The target is a DNA ligase D 3'-phosphoesterase domain-containing protein from the Terrabacteria group.

Target sequence: MAQRFVVQVHDATRLHFDVRIESGGVLRSWAVPKGPSMDPGVRRLAVQVDDHDLAAGEFEGVHQGRRRGTGAVIIWDEGTADVVRDEPDRLSIVLDGHKLAGRFELVRTGGTQWILVKGADDHARRGSDVAHDQPASVRSGRTWQEVAALEQPTR

Starting binder sequence: EEKITKEDFEKALEKIKKVFESEEARKKALERFEILAKVSISFLNEKLGITKKDFFDIVDDMIEMA

Structure prediction before any mutation:
């Protein structure tokens, strides 16, 4: 059965991507410092964090923060995730988003540490860096910098 | 392309120890690195296909997260 996925870019103390997969009424979540890649030769550190409420995946805007310009969040990609393998140390998913498409693998190395890998399928784009090259929200078309500058509430 | 070696693990450990002035930040980064270090080099190279470049990129991410 297809579930929702969302990838948010969060300008906190340090910029990172949050990859979230809906499962059992919550968003299973990983912090991915460099963001997902469509290049199957690339390996990304993914650190599992606490599950989030589904509503958290709809947020785009600025969280209250101590520093000017911190707390900006955009919805960088979203769509459906088909979970094809779900084991304690391995999650295999097929994504259908605006930026991410096809098979992805999350392989646990220990504790909350995982490695995120794009599968070598027809959607793969060797040499690409989608996290860098396509920085804008799929909902608003804004970058996190633009959202931070506007300080507007979100839906 | 290049495979990870034991020397690479030693270099990464030295980098983590040198970068932090804070004992707390250093300890957090070392804890993350120790988890990776318990995984066999063969598993990283062959099953995960992690290159030497990927390895040091991951180490840099561990440092930045601390």
């Amino acid at each position: 059965m297809a579930q929702r996925f969302v990838v948010q870019v969060h300008d906190a103390t340090r910029l990172h991507f949050d990859v979230r997969i809906e499962s059992g009424g919550v968003l299973r979540s990983w912090a991915v410092p460099k963001g997902p890649s469509m290049d199957p030769g690339v390996r990304r550190l993914a650190v599992q964090v606490d599950d989030h409420d589904l509503a958290a995946g709809e947020f785009e805007g600025v969280h209250q923060g101590r520093r000017r310009g911190t707390g900006a969040v955009i919805i960088w990609d979203e769509g459906t995730a088909d979970v094809v393998r779900d084991e304690p140390d391995r999650l295999s998913i097929v994504l259908d988003g605006h930026k991410l498409a096809g098979r992805f693998e999350l392989v646990r190395t220990g504790g909350t540490q995982w490695i995120l890998v794009k599968g070598a399928d027809d959607h793969a784009r060797r040499g690409s860096d989608v996290a860098h090259d396509q920085p804008a929200s799929v909902r608003s078309g804004r970058t996190w910098q633009e959202v931070a500058a506007l300080e507007q509430p979100t839906r | 392309e290049e495979k990870i070696t034991k020397e690479d693990f030693e270099k990464a450990l030295e980098k983590i120890k040198k970068v932090f002035e804070s004992e707390e930040a250093r300890k957090k980064a070392l804890e993350r690195f120790e988890i990776l270090a318990k995984v066999s080099i063969s598993f990283l190279n062959e099953k995960l296909g992690i290159t030497k470049k990927d390895f040091f990129d991951i180490v840099d991410d561990m440092i930045e997260m601390a």

Every structure here, and every gain, loss or tie in binding, is a computational estimate rather than a measurement.

## Design 1

How do the binder substitutions arginine 32 to tyrosine and asparagine 45 to valine affect the bound state?

Result: It is predicted to be stabilised, and this design becomes the incumbent. Position 32, in helix 2, hydrogen-bonds to the target's Gln113 through its backbone, which works with either side chain. Position 45, in helix 3, makes no lasting contact before or after. The contacts leave the gain unexplained, and neither substitution can claim it alone.

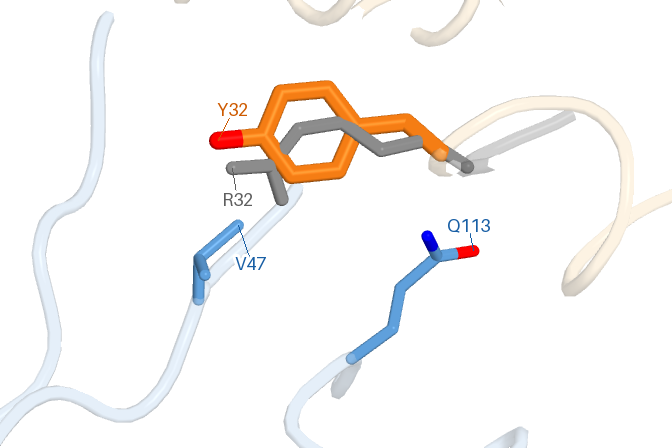
Arginine 32 to tyrosine near the target's Val47 and Gln113, with the old side chain gray, the new one orange and target residues blue. These views use one predicted model apiece and draw its polar contacts as dashes; the text follows the consensus of the predictions, so the two can differ.

## Design 2

What do methionine 62 to glutamate and glutamate 64 to serine mean for target engagement?

Result: Probably much weaker engagement. In the incumbent's helix 4, Met62 grazes the target's Leu45 and Gln113, while Glu64 forms a salt bridge and a backbone hydrogen bond with the target's Arg14. The variant has no reliable placement. Putting a charge beside a leucine could be costly, but the effect of serine cannot be separated from it.

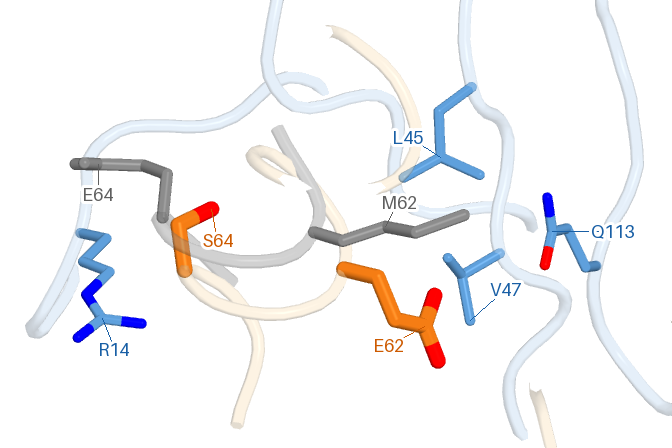
Methionine 62 to glutamate and glutamate 64 to serine, with the target's Arg14, Leu45, Val47 and Gln113.

## Design 3

Is complex formation favoured or disfavoured by leucine 36 to isoleucine and glutamate 64 to aspartate?

Result: Strongly disfavoured in the prediction, which settles on no convincing complex. Both substitutions look mild. Isoleucine moves the branch point of Leu36, a helix 2 residue that only brushes the target's Gln113. Aspartate keeps the charge facing the target's Arg14 but shortens its reach. Both also suit helices less well than the residues they replace, which may contribute.

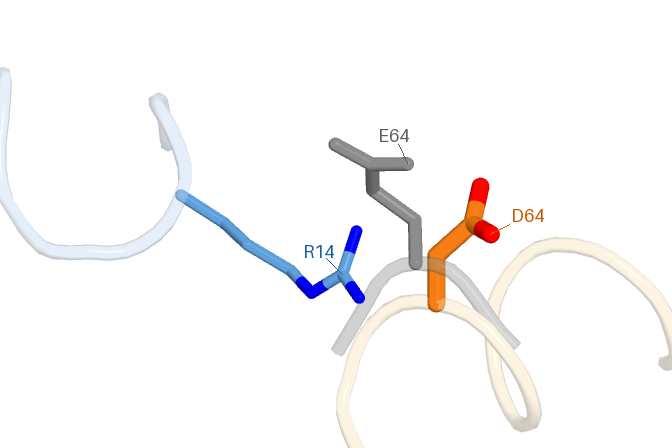
Glutamate 64 to aspartate, with the target's Arg14.

## Design 4

Is binding preserved, improved or reduced following isoleucine 35 to glutamine?

Result: Predicted binding is reduced. From helix 2, Ile35 rests against the target's Gly110 and Gln113, whereas glutamine keeps only the Gly110 contact. Glycine leaves the target's backbone exposed, and a compact nonpolar side chain probably covers this surface better than a flexible polar one.

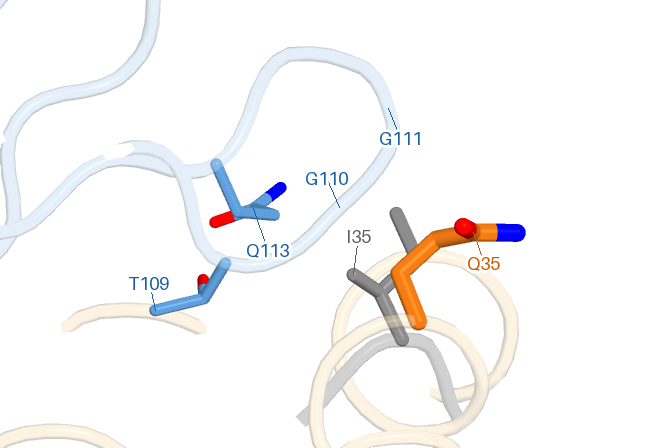
Isoleucine 35 to glutamine, with the target's Thr109, Gly110, Gly111 and Gln113.

## Design 5

Do leucine 48 to histidine and glutamate 64 to glutamine reduce binding?

Result: Yes, the predicted drop is large, and the binder's position becomes uncertain. Leu48, in helix 3, lies against the target's Val107 and makes a backbone hydrogen bond to the target's Arg43. A polar ring is plausibly a poor partner for valine, though the design also removes the charge at binder position 64.

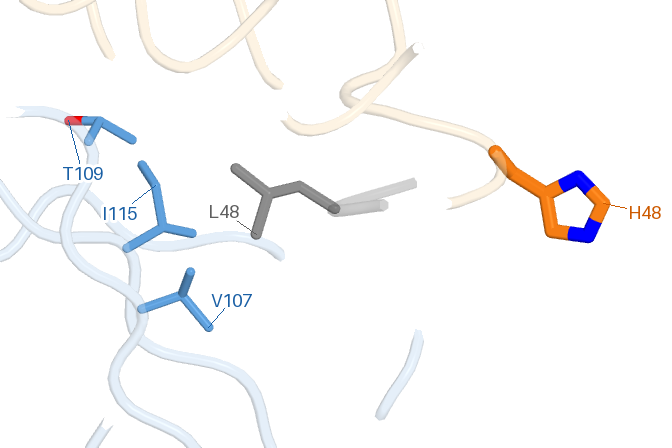
Leucine 48 to histidine, laid onto the earlier design's pose, with the target's Val107, Thr109 and Ile115.

## Design 6

How would you characterise the impact of valine 39 to threonine on the bound state?

Result: The modelled bound state is essentially unaltered, so the incumbent stays. Val39, in a binder loop, sits against the target's Thr109. Threonine has nearly the same shape and uses its hydroxyl to hydrogen-bond to that residue's backbone. The trade of packing for a polar bond appears roughly even.

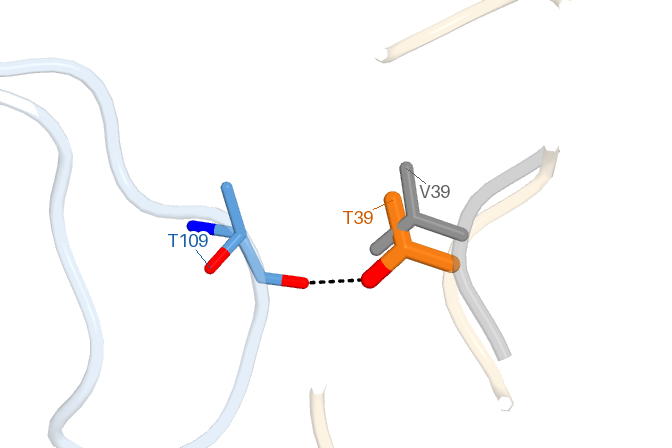
Valine 39 to threonine, with the target's Thr109.

## Design 7

What follows for target engagement from alanine 25 to arginine?

Result: Probably stronger engagement, and this is the new incumbent. Ala25, in helix 2, has no consistent contact with the target. Arginine reaches close to the target's Arg14, where like charges would ordinarily repel. Arginines can stack against each other, but proximity alone does not explain the gain.

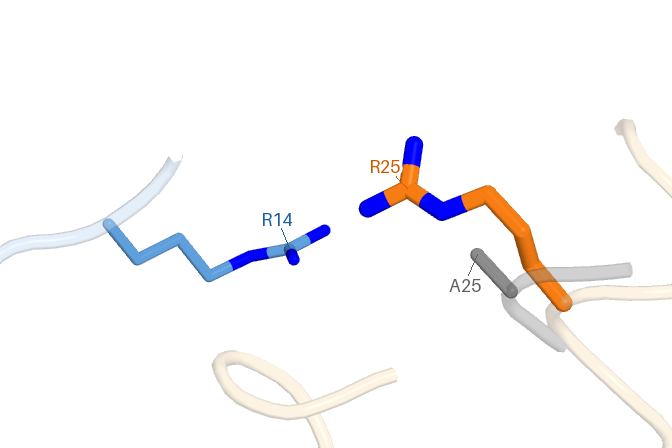
Alanine 25 to arginine, with the target's Arg14.

## Design 8

Do leucine 36 to phenylalanine and aspartate 61 to alanine favour or disfavour complex formation?

Result: They are predicted to disfavour it heavily, leaving no dependable binding arrangement. Asp61, in helix 4, nestles against the target's Pro33, Lys34 and Leu45 and forms a salt bridge with that lysine. Alanine gives up both charge and reach, a plausible cause. The bulkier ring at binder position 36, near the target's Gln113, may share the blame.

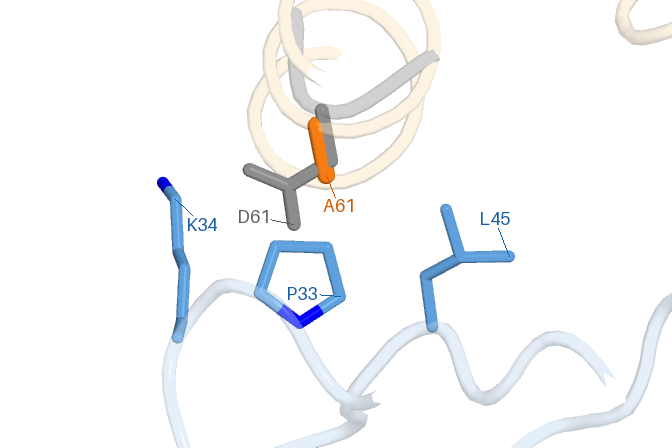
Aspartate 61 to alanine, with the target's Pro33, Lys34 and Leu45.

## Design 9

After isoleucine 41 to leucine and threonine 51 to asparagine, is binding preserved, improved or reduced?

Result: Predicted binding is preserved, and the incumbent stands. Neither position 41, in helix 3, nor position 51, in a loop, holds a contact with the target in either version. Elsewhere, the binder's Asp57 gains a backbone hydrogen bond to the target's Lys34, and the binder's Lys47 no longer sits near the target's like-charged Arg90, with no evident net benefit.

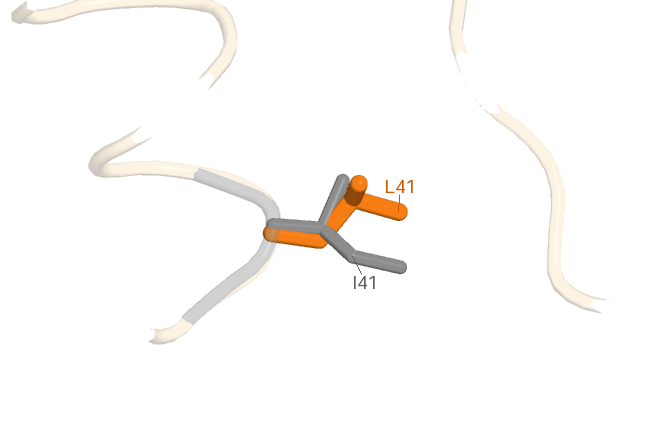
Isoleucine 41 to leucine, with no target residue close enough to be drawn.

## Design 10

Does combining arginine 25 to isoleucine with isoleucine 50 to tyrosine reduce binding?

Result: Yes, sharply in the prediction, with no trustworthy docked position. Ile50, in a binder loop, fits against the target's Arg43 and Ile115, where tyrosine may be too large. The design also removes the arginine near the target's Arg14 that helped in design 7, so either substitution could be responsible.

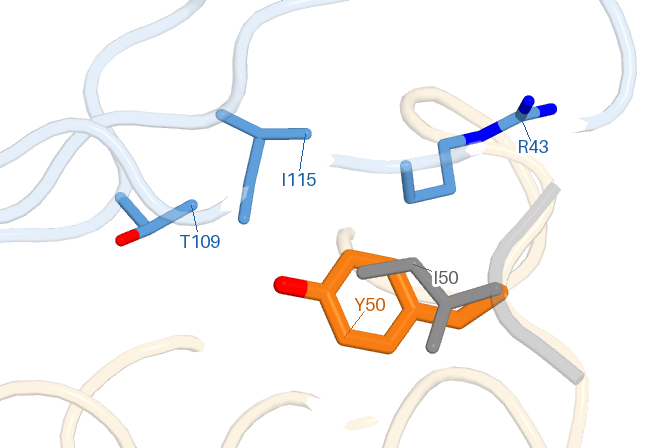
Isoleucine 50 to tyrosine, with the target's Arg43, Thr109 and Ile115.

## Design 11

What happens to the bound state with leucine 36 to histidine and methionine 62 to asparagine?

Result: It is predicted to be severely destabilised, and the binder cannot be placed with confidence. Leu36 and Met62 both skim the target's Gln113, and Met62 also lightly meets the target's Leu45. Such slight contacts hardly explain the loss. These nonpolar residues may help support the binder's own fold, which polar replacements could disturb.

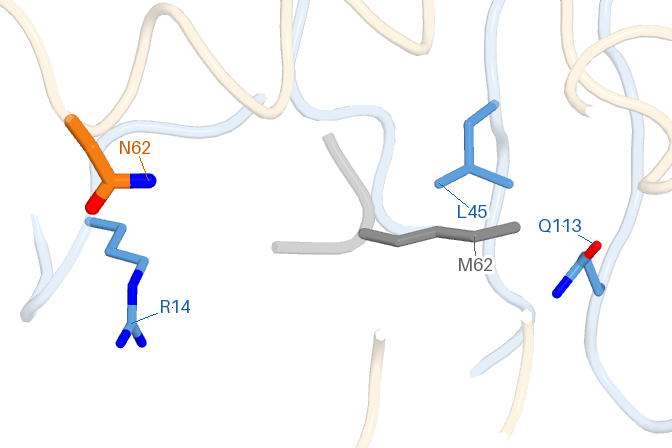
Methionine 62 to asparagine, laid onto the earlier design's pose, with the target's Arg14, Leu45 and Gln113.

## Design 12

What consequence would you predict for target engagement from isoleucine 58 to phenylalanine?

Result: Probably no real change, and the substitution is not kept. Ile58, in helix 4, touches the target's Leu45, and the larger ring extends to the target's Arg43, Arg44 and Ile115 as well. However, the binder's Ile50 loses its packing against Arg43, and the binder's Asp61 loses its packing against the target's Lys34 and Leu45. The ring seems to gain ground at its neighbours' expense.

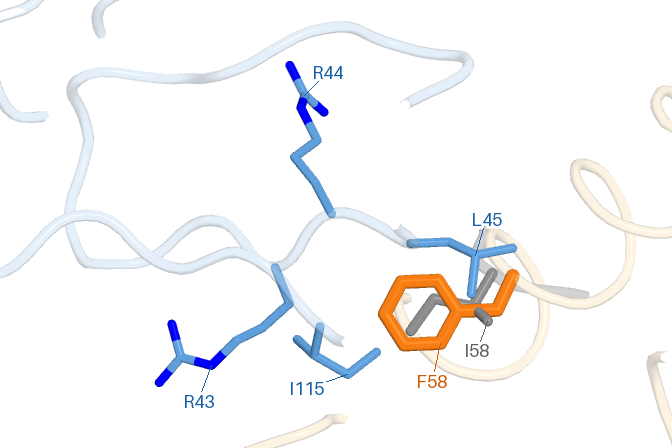
Isoleucine 58 to phenylalanine, with the target's Arg43, Arg44, Leu45 and Ile115.

## Design 13

Is complex formation favoured or disfavoured by leucine 36 to histidine and isoleucine 50 to aspartate?

Result: Strongly disfavoured, by a prediction that yields no credible complex. Aspartate might in principle pair with the target's Arg43, but it withdraws the nonpolar surface that Ile50 offers the target's Ile115. Histidine at binder position 36, beside the target's Gln113, also features in design 11, so the loss cannot be pinned on aspartate.

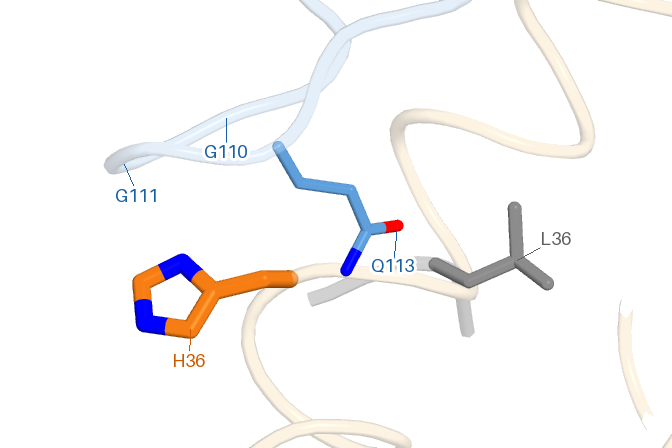
Leucine 36 to histidine, laid onto the earlier design's pose, with the target's Gly110, Gly111 and Gln113.

## Design 14

Do aspartate 54 to glutamate and alanine 66 to asparagine preserve, improve or reduce binding?

Result: Predicted binding is greatly reduced, and no placement is convincing. Asp54, in helix 4, leans on the target's Arg43, while the terminal Ala66 just reaches the target's Arg14. Both replacements are larger, so crowding is possible, but the contacts do not establish a cause.

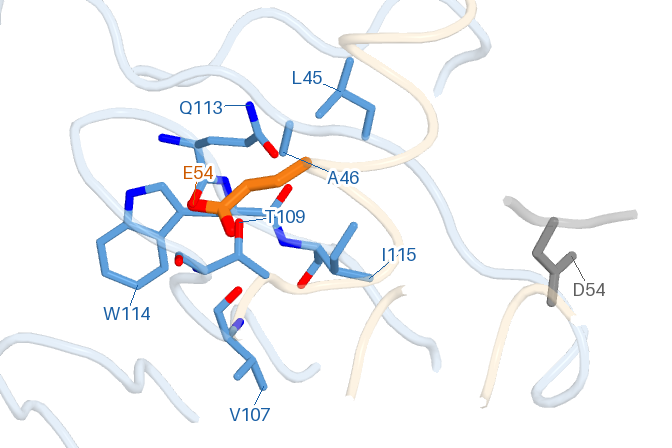
Aspartate 54 to glutamate, laid onto the earlier design's pose, with target residues including Leu45, Val107, Thr109 and Ile115.

## Design 15

Do aspartate 54 to asparagine and glutamate 64 to leucine reduce binding?

Result: No, they are predicted to increase it, making this the incumbent. Asn54 keeps the packing against the target's Arg43 and adds a hydrogen bond to the backbone of the target's Gly41. Unlike aspartate, its amide can donate such a bond. Position 64 leaves the target's Arg14 and, as leucine, settles against the target's Pro33 and Lys34, whose ring and hydrocarbon stem suit a nonpolar partner.

Nearby, the binder's Tyr32 picks up the target's Val47. The binder's Ile58 shifts from the target's Leu45 to its Arg43 and Ile115, while the binder's Ile50 lets go of Ile115. Either substitution could drive the gain, but a charge at position 64 is evidently dispensable here.

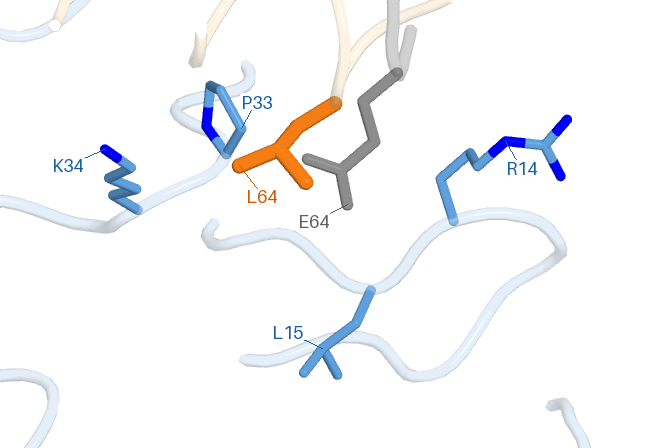
Glutamate 64 to leucine, with the target's Arg14, Leu15, Pro33 and Lys34.

## Design 16

How do tyrosine 32 to leucine and leucine 36 to tryptophan affect the bound state?

Result: It is predicted to be destabilised. Leu32 retains the backbone hydrogen bond to the target's Gln113 but loses tyrosine's packing against the target's Val47. Trp36 reaches the target's Thr109 and Ile115, where leucine merely brushed Gln113. The new contacts may not repay the lost one, or the large ring may itself fit awkwardly.

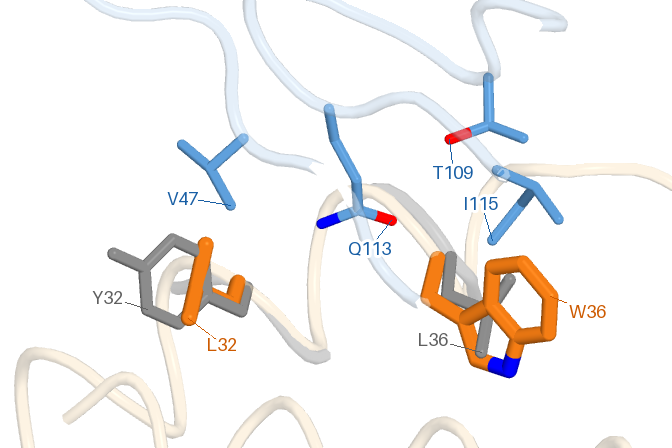
Tyrosine 32 to leucine and leucine 36 to tryptophan, with the target's Val47, Thr109, Gln113 and Ile115.

## What this target wants

The best overall is design 15, which carries Arg25, Tyr32, Val45, Asn54 and Leu64. It is predicted to bind far better than the starting design, with a confidently modelled interface.

Final binder sequence: EEKITKEDFEKALEKIKKVFESEERRKKALEYFEILAKVSISFLVEKLGITKKNFFDIVDDMILMA

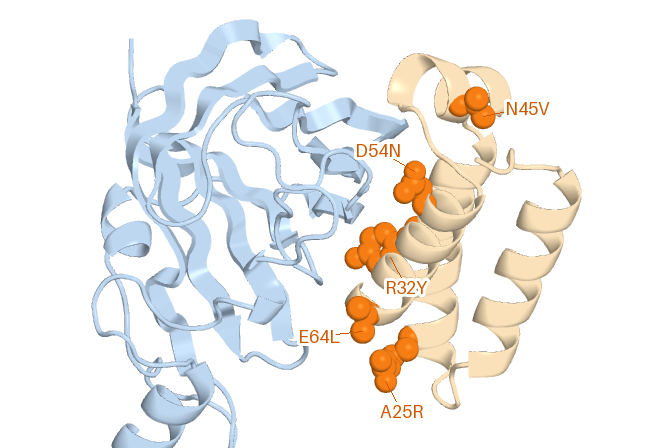
The final complex, with the target pale blue, the binder pale orange and side chains that differ from the start as orange spheres.

The predictions favour nonpolar cover over the target's strands. The binder's Tyr32 and Met65 meet Val47, Ile35 covers Gly110 and Gln113, Phe43 and Leu48 meet Val107, Leu48 and Ile58 meet Ile115, and Met62 meets Leu45. Binder position 39 accepts valine or threonine against the target's Thr109, and position 58 tolerates phenylalanine without benefit.

The target's loops suit a mixture. The favoured binder places an acid, Asp61, and a nonpolar Leu64 against Lys34 and Pro33. It sets Ile50 and a short amide, Asn54, by Arg43, with the amide reaching Gly41. The binder's Arg25 packs against the target's Arg14, so a basic target residue need not have an acidic partner.

The predictions argue against glutamine at binder position 35. More tentatively, since these substitutions come only in pairs, they discourage replacing Leu36 or Ile50, stripping the charge from Asp61, lengthening position 54, or putting polar side chains at 48 and 62.